Side-chain preferences of a nanobody modelled against a bacterial UPF0033 domain

The target, a bacterial UPF0033 domain-containing protein, has the sequence: MKVDRELDLRGEVCPFTFVKSKLIIEQMNIGEVLKVILDYYPSVENVPKSMKEEYQEVLAVKQIGENLWEVYIRKAR

The starting binder is a nanobody of 122 residues: QVQLVESGGGLVQAGGSLRLSCAASGRIDPDIVMGWFRQAPGKERDIVAAILLGGSSTYYADSVKGRFTISRDNAKNTVYLQMNSLKPEDTAVYYCNADPPDRKSRRGPLSWGQGTQVTVSS

Co-folded model of the target and the binder:
């Protein structure tokens, strides 16, 4: 999967994980993909949910290790 | 490394205004998000507003939308919080926060200012 921007949010908690993801994706071009790295489980639920509410496309939520996740979001609007 | 210096707190009557400042020094990454959080006695620290230094994107908590405005001065690496129409429930210690430029050393508590007290009398 092509990734245009990577945002490492390990060590961050809600709601800052969502806020930073939102601020970064808003400056990206439509069609570009943001990969967000998370190690805080509540953000793994909140970030995808909140991005859908912002009318972005959540492509995948992948667990890649113990307490380590990647969320892939395409800028749709 | 980023150092944060915050100022502008004080005592104000309800309906009044205050302007908070948070100056960041050191090396600035365009991905740096700076923001304001507040903590009232007996409550958890909540986000108030945030801004992306390398862009124009902003975020506001619902409780402050339309009353508070976050802005930046890129030449001074300074972020401001203009607080208008203040209410007693806005009484809190306000904290500035910034992401460190080194991704692997990003830790929330280490990127906080010392806080500035805002007290809104009824």
């Amino acid at each position: 999967m092509k990734v245009d921007r990577e945002l490492d949010l390990r060590g961050e908690v809600c709601p800052f994980t969502f806020v930073k993801s939102k601020l970064i994706i808003e400056q990206m071009n439509i069609g570009e993909v943001l990969k967000v790295i998370l190690d805080y489980y509540p953000s793994v639920e909140n970030v995808p949910k909140s991005m859908k509410e912002e009318y972005q496309e959540v492509l995948a939520v992948k667990q890649i290790g113990e307490n380590l996740w990647e969320v892939y979001i395409r800028k749709a609007r | 490394q980023v150092q944060l210096v915050e100022s502008g707190g004080g005592l104000v009557q309800a309906g009044g205004s205050l302007r908070l400042s948070c100056a960041a020094s050191g090396r600035i990454d365009p991905d740096i998000v700076m923001g304001w959080f507040r903590q009232a006695p007996g409550k958890e620290r909540d986000i108030v507003a945030a801004i992306l230094l390398g862009g124009s994107s902003t975020y506001y908590a619902d409780s402050v939308k339309g009353r508070f405005t976050i802005s930046r001065d890129n030449a001074k690496n300074t972020v401001y919080l203009q607080m208008n129409s203040l209410k007693p429930e806005d009484t809190a210690v306000y904290y500035c926060n910034a992401d460190p430029p080194d991704r692997k050393s990003r830790r929330g508590p280490l990127s906080w200012g010392q806080g500035t007290q805002v007290t809104v009398s009824s």

The site combines a target strand (R5 to D8), the following loop (L9 to E12) and a helical surface running from P15 to Q27. Numbering is sequential along each chain, with no antibody scheme applied. Initially, binder residues F37, I47, V33, L52, S57 and Y59 meet the helix, D31 and D99 form salt bridges with target R5 and K20, and R103 lies against target D8. Nothing here is measured in a laboratory: the structures are computed, and each effect is judged from a model's assessment of the interface. Every step makes substitutions in the binder, starting from the best design so far, called the template.

The first step is V33G+I51E. In CDR1, V33 rests against target K20 and L23, while I51 in CDR2 only grazes L23. The pair is predicted to impair binding severely, and the model cannot place the variant with confidence. Glycine removes a hydrophobic contact and glutamate puts a charge at a probably inward-facing position, so either could be responsible.

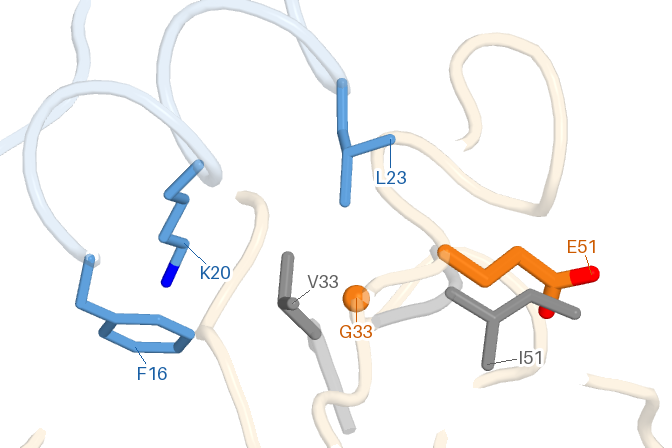
V33G+I51E laid onto the template's pose near target F16, K20 and L23, with old side chains gray, new ones orange and target residues blue. Only one of the repeated predictions is pictured each time, with dashes for its possible hydrogen bonds; the text goes by what most predictions agree on, which may be fewer bonds.

P101I+R103N alters CDR3, where P101 has no stable contact and R103 leans on target D8. This variant comes out far ahead in the prediction and becomes the template. The pose shifts: I101 packs against target K20 and I24, and N103 pairs backbone to backbone with D8. Binder P100 gains a backbone hydrogen bond to K20 and I47 reaches F16, although L52 leaves I24. Hydrophobic packing on the helix and hydrogen bonding along the strand plausibly reinforce each other, but their shares cannot be separated.

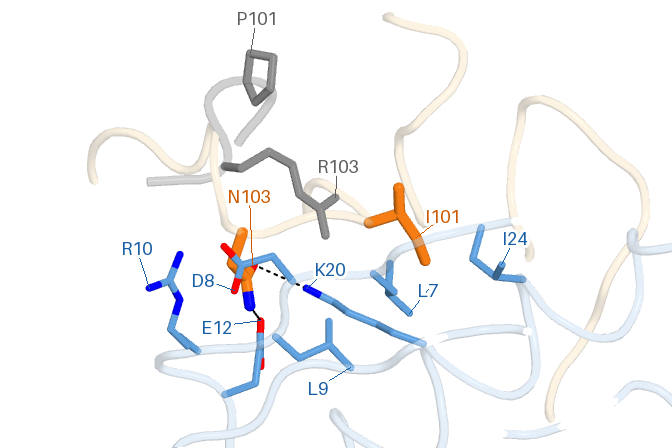
P101I+R103N with target L7 to R10, E12, K20 and I24.

K104R+L110Y changes a lysine lying against target D8 and a leucine with no lasting contact. Predicted binding is essentially unchanged, so the template stays. R104 forms a salt bridge with target E6, and Y110 remains off the interface. Trading one acidic neighbour for another may offer little at an exposed edge.

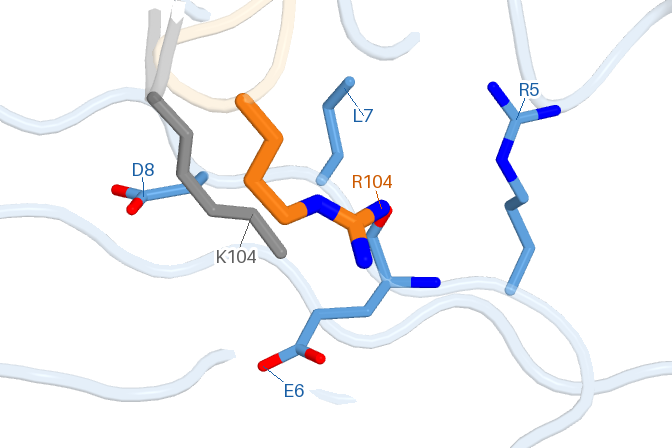
K104R beside target R5 to D8.

In G55D+D102S, the CDR2 glycine barely reaches target Q27, while D102 packs against L7 and D8 despite sharing the charge of D8. The variant falls far behind in the prediction. D55 now lies against Q27, and binder S57 loses a hydrogen bond to that residue. S102 bonds to the backbone of D8 but gives up the packing. Relieving charge repulsion apparently fails to compensate for the lost packing, or for an acid in the CDR2 turn.

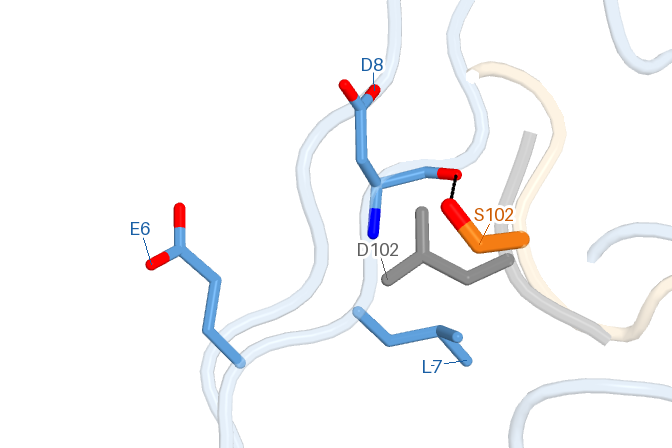
D102S beside target E6, L7 and D8.

G54L+S56K replaces two CDR2 residues that only brush target Q27. The prediction hardly moves, and neither substitution is kept. Both new side chains remain marginal to Q27, suggesting that they face mostly solvent. The bond from S57 to Q27 disappears here too, so its loss is unlikely to explain the preceding result.

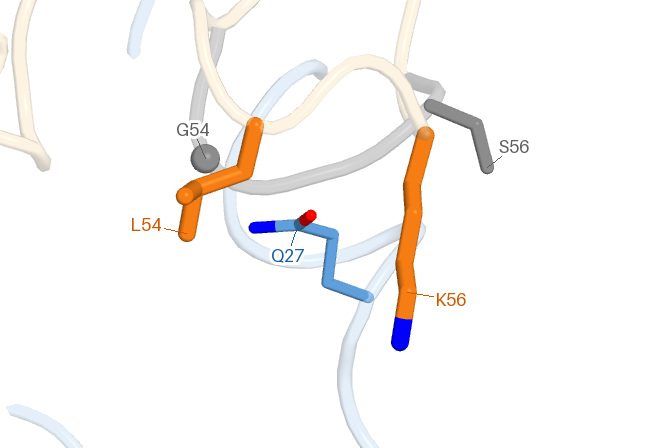
G54L+S56K near target Q27.

K104R+S105Y revisits the lysine against target D8, together with a serine that has no steady partner. The combination is predicted to improve binding and is adopted. R104 stays on D8, Y105 makes no consistent contact, and binder N103 gains packing against target L9, while R106 approaches the like-charged K20. Since K104R brought no gain alongside L110Y, the tyrosine may help by shaping CDR3, though it is never tested alone.

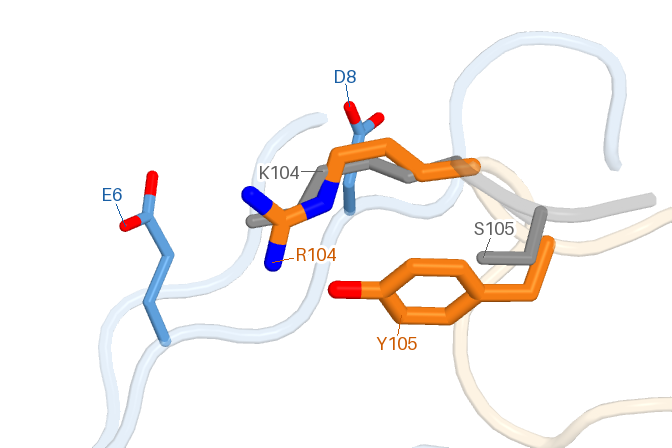
K104R+S105Y with target E6 and D8.

S56D+L110Q involves two residues with no regular target contact in this template. The variant comes out level in the prediction and is set aside. D56 just reaches target Q27 and Q110 finds no partner, consistent with both positions being peripheral.

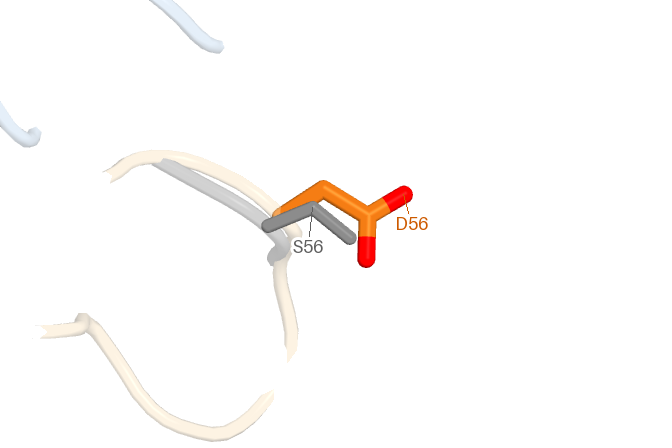
S56D, with no target residue close enough to draw.

A50M+S57N acts in CDR2. A50 sits at the fringe of target V19 and L23, while S57 packs against L23 and hydrogen-bonds to its backbone. Here the prediction is for weaker binding. M50 gains contact with V19, but N57 loses the bond and merely skims L23, E26 and Q27. Larger residues may disturb the close approach of CDR2 to the helix.

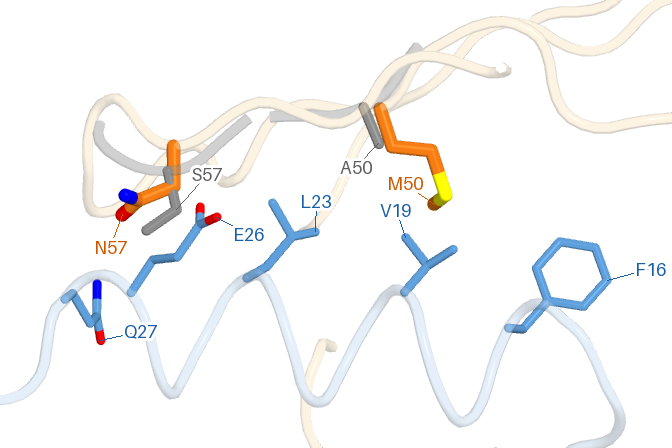
A50M+S57N facing target F16, V19, L23, E26 and Q27.

G55S+I101R changes the glycine at the edge of target Q27 and the isoleucine that now contacts K20, L23 and I24. The variant trails by a wide margin in the prediction. S55 is still marginal, R101 finds no stable contact, and the binder shifts, losing the hydrogen bonds from S57 to L23 and from P100 to K20. The likeliest cause is that a long cation suits neither the hydrophobic patch nor the neighbouring target lysine.

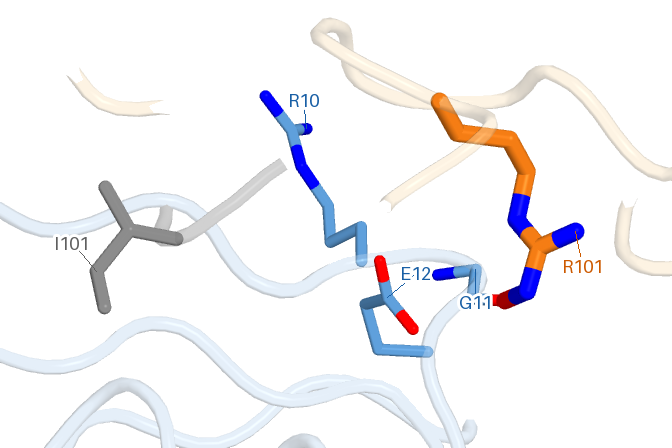
I101R, with the template laid onto the new pose, near target R10, G11 and E12.

S57F+N103F replaces two hydrogen-bonding residues. S57 bonds to the backbone of target L23. N103 pairs with D8, packs against L9, and bonds to E12, K20 and the backbone of R10. A large loss of binding is predicted. F57 moves onto E26 and Q27, and F103 lies against D8 and R10, keeping only the backbone pairing among its hydrogen bonds. Aromatic rings probably make poor replacements in these polar surroundings, particularly for the asparagine's network.

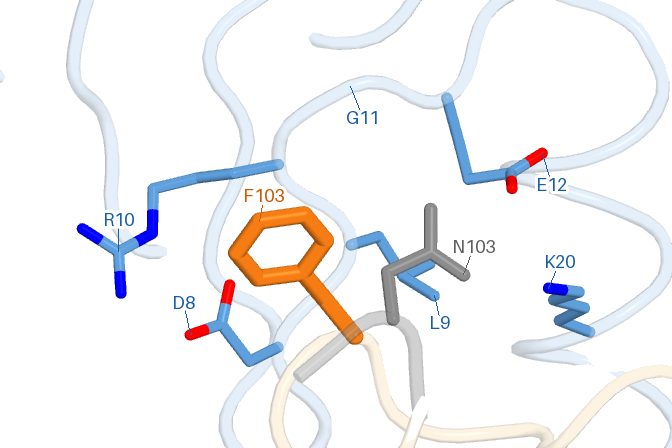
N103F beside target D8 to E12 and K20.

In L52P+R104T, the leucine initially contacts target L23 and Q27, and the arginine lies against D8. The pair comes out behind in the prediction. P52 retains only L23, T104 scarcely reaches D8, and binder I101 loses L23, although the backbone of G54 gains a bond to Q27. Both side chains are shorter, which may explain the cost, and proline could also strain CDR2.

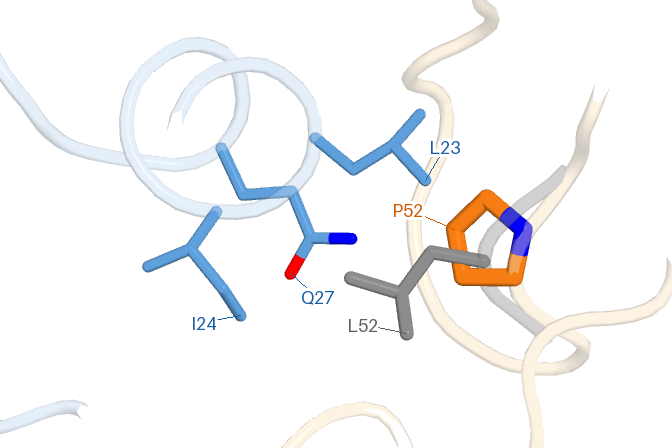
L52P with target L23, I24 and Q27.

D99F+I101H replaces an aspartate that forms a salt bridge with target K20, close to the like-charged E12, and the isoleucine on K20, L23 and I24. Predicted binding stays about the same, and the template is retained. F99 packs against K20, H101 keeps I24, and binder R106 bonds to the backbone of G11. The salt bridge thus seems replaceable in this pairing, perhaps because new packing and relief of repulsion offset the losses.

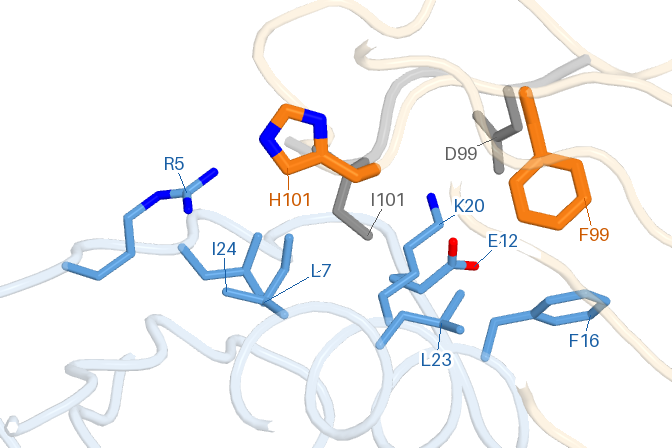
D99F+I101H among target L7, E12, F16, K20, L23 and I24.

G55Y+Y59W enlarges the glycine near target Q27 and the tyrosine covering V19 and K22. The model finds no appreciable difference, and neither is carried forward. Y55 rests on Q27, W59 preserves the tyrosine's contacts, and binder R104 gains a salt bridge with D8. Either aromatic seems to serve at position 59, and position 55 evidently need not be glycine.

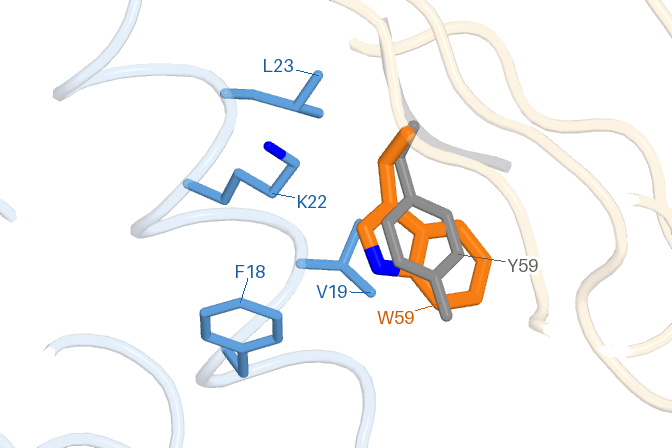
Y59W against target F18, V19, K22 and L23.

S57D+R106L alters the serine bonded to target L23 and a CDR3 arginine that forms a salt bridge with E12 while lying near K20. These substitutions are predicted to impair binding greatly. D57 loses the hydrogen bond and sits against the negatively charged E26, L106 has no steady contact, and packing by binder I101 and N103 thins. Creating a repulsion while removing an attraction is a plausible explanation.

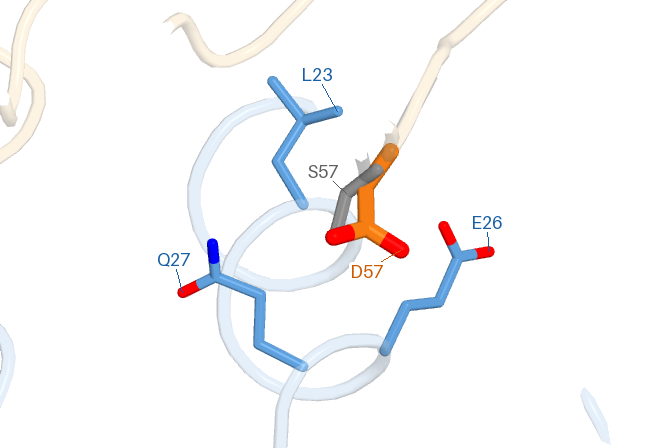
S57D beside target L23, E26 and Q27.

I101Y+R106H again changes the isoleucine on target K20, L23 and I24 and the arginine paired with E12. The template remains ahead in the prediction. Y101 keeps I24 but turns toward L7 and R5, hydrogen-bonding to the latter. H106 makes no lasting contact, and binder R107 comes up against the like-charged R10. The tyrosine may be too large for the isoleucine's place, though the missing salt bridge could matter as much.

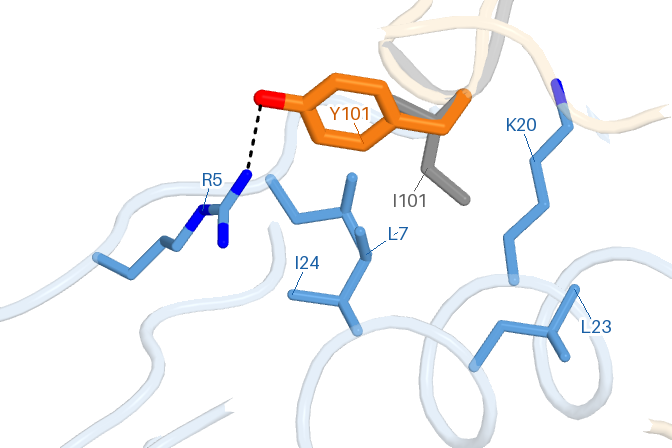
I101Y with target R5, L7, K20, L23 and I24.

S57P+Y59W changes the serine on target L23 and the tyrosine on V19 and K22. The result is a tie in the prediction, leaving the template in place. P57 packs against L23 and E26, W59 holds V19 and K22, and binder G54 gains a backbone bond to Q27, while some packing elsewhere is lost. Proline cannot make the serine's hydrogen bond, so a compact, uncharged residue may matter more than the bond itself.

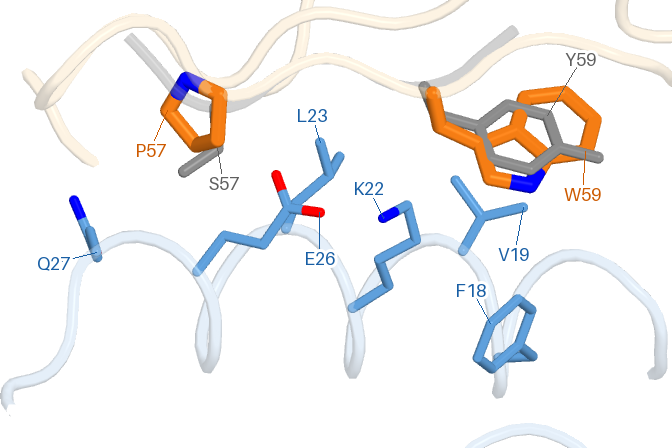
S57P+Y59W along target F18, V19, K22, L23, E26 and Q27.

A50S+Y59D pairs a substitution at the margin of target V19 and L23 with one at the tyrosine over V19 and K22. Binding is predicted to suffer. S50 stays marginal, and D59 keeps both neighbours while adding a salt bridge to K22. In CDR3, however, I101 loses L23, N103 loses L9, and R106 loses its bridge to E12. An exposed ion pair may be worth less than an aromatic ring covering the helix.

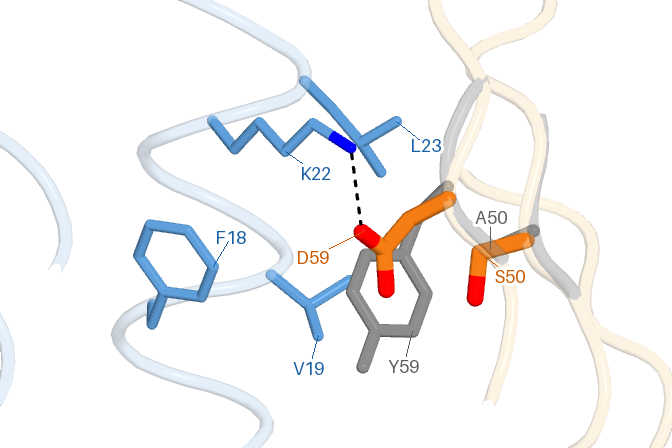
A50S+Y59D near target F18, V19, K22 and L23.

A50F+G54Y places aromatics where alanine barely meets target V19 and L23 and glycine barely meets Q27. The variant lags the template in the prediction. F50 reaches F16, but framework residue I47 loses V19, and Y54 stays peripheral. Since position 54 has accepted leucine, crowding at position 50 is the more likely cause.

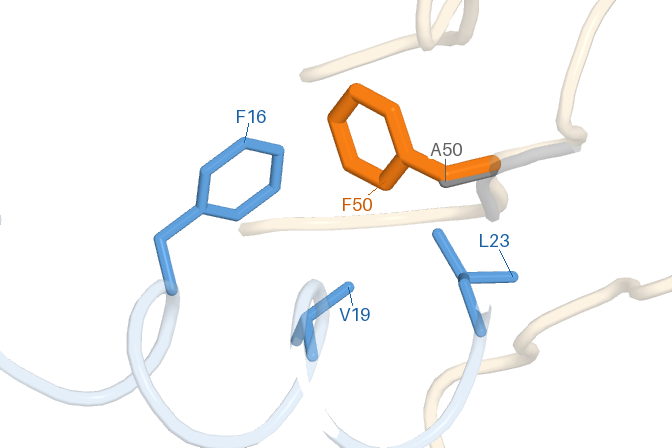
A50F with target F16, V19 and L23.

M34I+L53W changes one residue in CDR1 and one in CDR2, neither in steady contact with the target. The pair is predicted to improve binding and becomes the template. Neither new side chain gains a stable contact, and binder L52 loses its packing against target L23. The contacts do not explain the gain, although an indirect effect on loop conformation is possible.

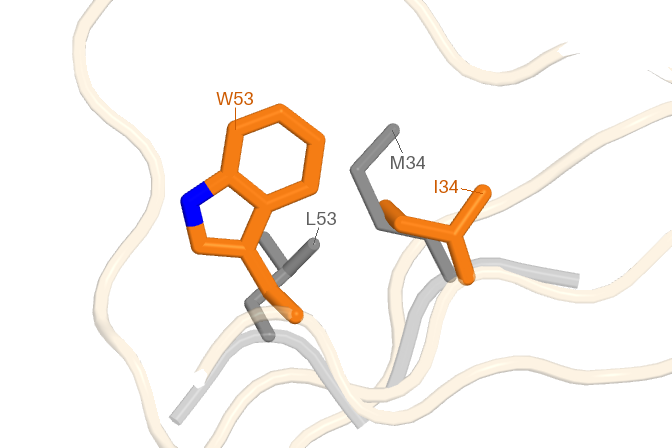
M34I+L53W, with no target residue near enough to draw.

The best design overall carries M34I+L53W+P101I+R103N+K104R+S105Y. It comes out far ahead of the starting nanobody in the prediction, with a confidently modelled interface, and its sequence is: QVQLVESGGGLVQAGGSLRLSCAASGRIDPDIVIGWFRQAPGKERDIVAAILWGGSSTYYADSVKGRFTISRDNAKNTVYLQMNSLKPEDTAVYYCNADPIDNRYRRGPLSWGQGTQVTVSS

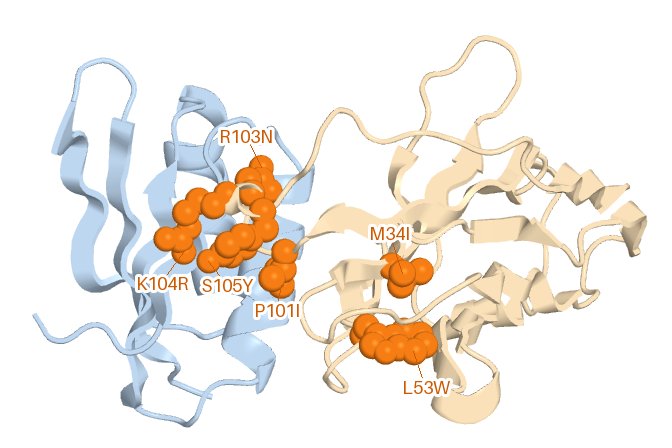
The final complex, with the target pale blue, the binder pale orange and side chains differing from the start as orange spheres.

Because substitutions always come in pairs, the preferences for individual positions are inferences. On the target helix, the predictions favor hydrophobic cover: binder F37 and I47 on F16, V33 on L23, L52 reaching Q27, and an aromatic at position 59 over F18, V19 and K22. Isoleucine at 101 suits the patch formed by target L7, K20, L23 and I24, with histidine tolerated alongside D99F. Position 57 appears to need a compact, uncharged residue such as serine or proline, and no variant replacing A50 matches its template.

Along the target strand and loop, the predictions favor a more polar CDR3: D102 packed against L7 and D8, asparagine at 103 bonding to the D8 and R10 backbones and to K20, a long basic residue at 104 near D8, and arginine at 106 opposite E12. Y105, I34 and W53 accompany predicted gains without steady contacts, whereas positions 56 and 110 seem indifferent. The changes to avoid are arginine at 101, an acid at 57 beside target E26, bulk at 50, 57 or 103, and the loss of hydrophobic side chains at 33, 51 or 59.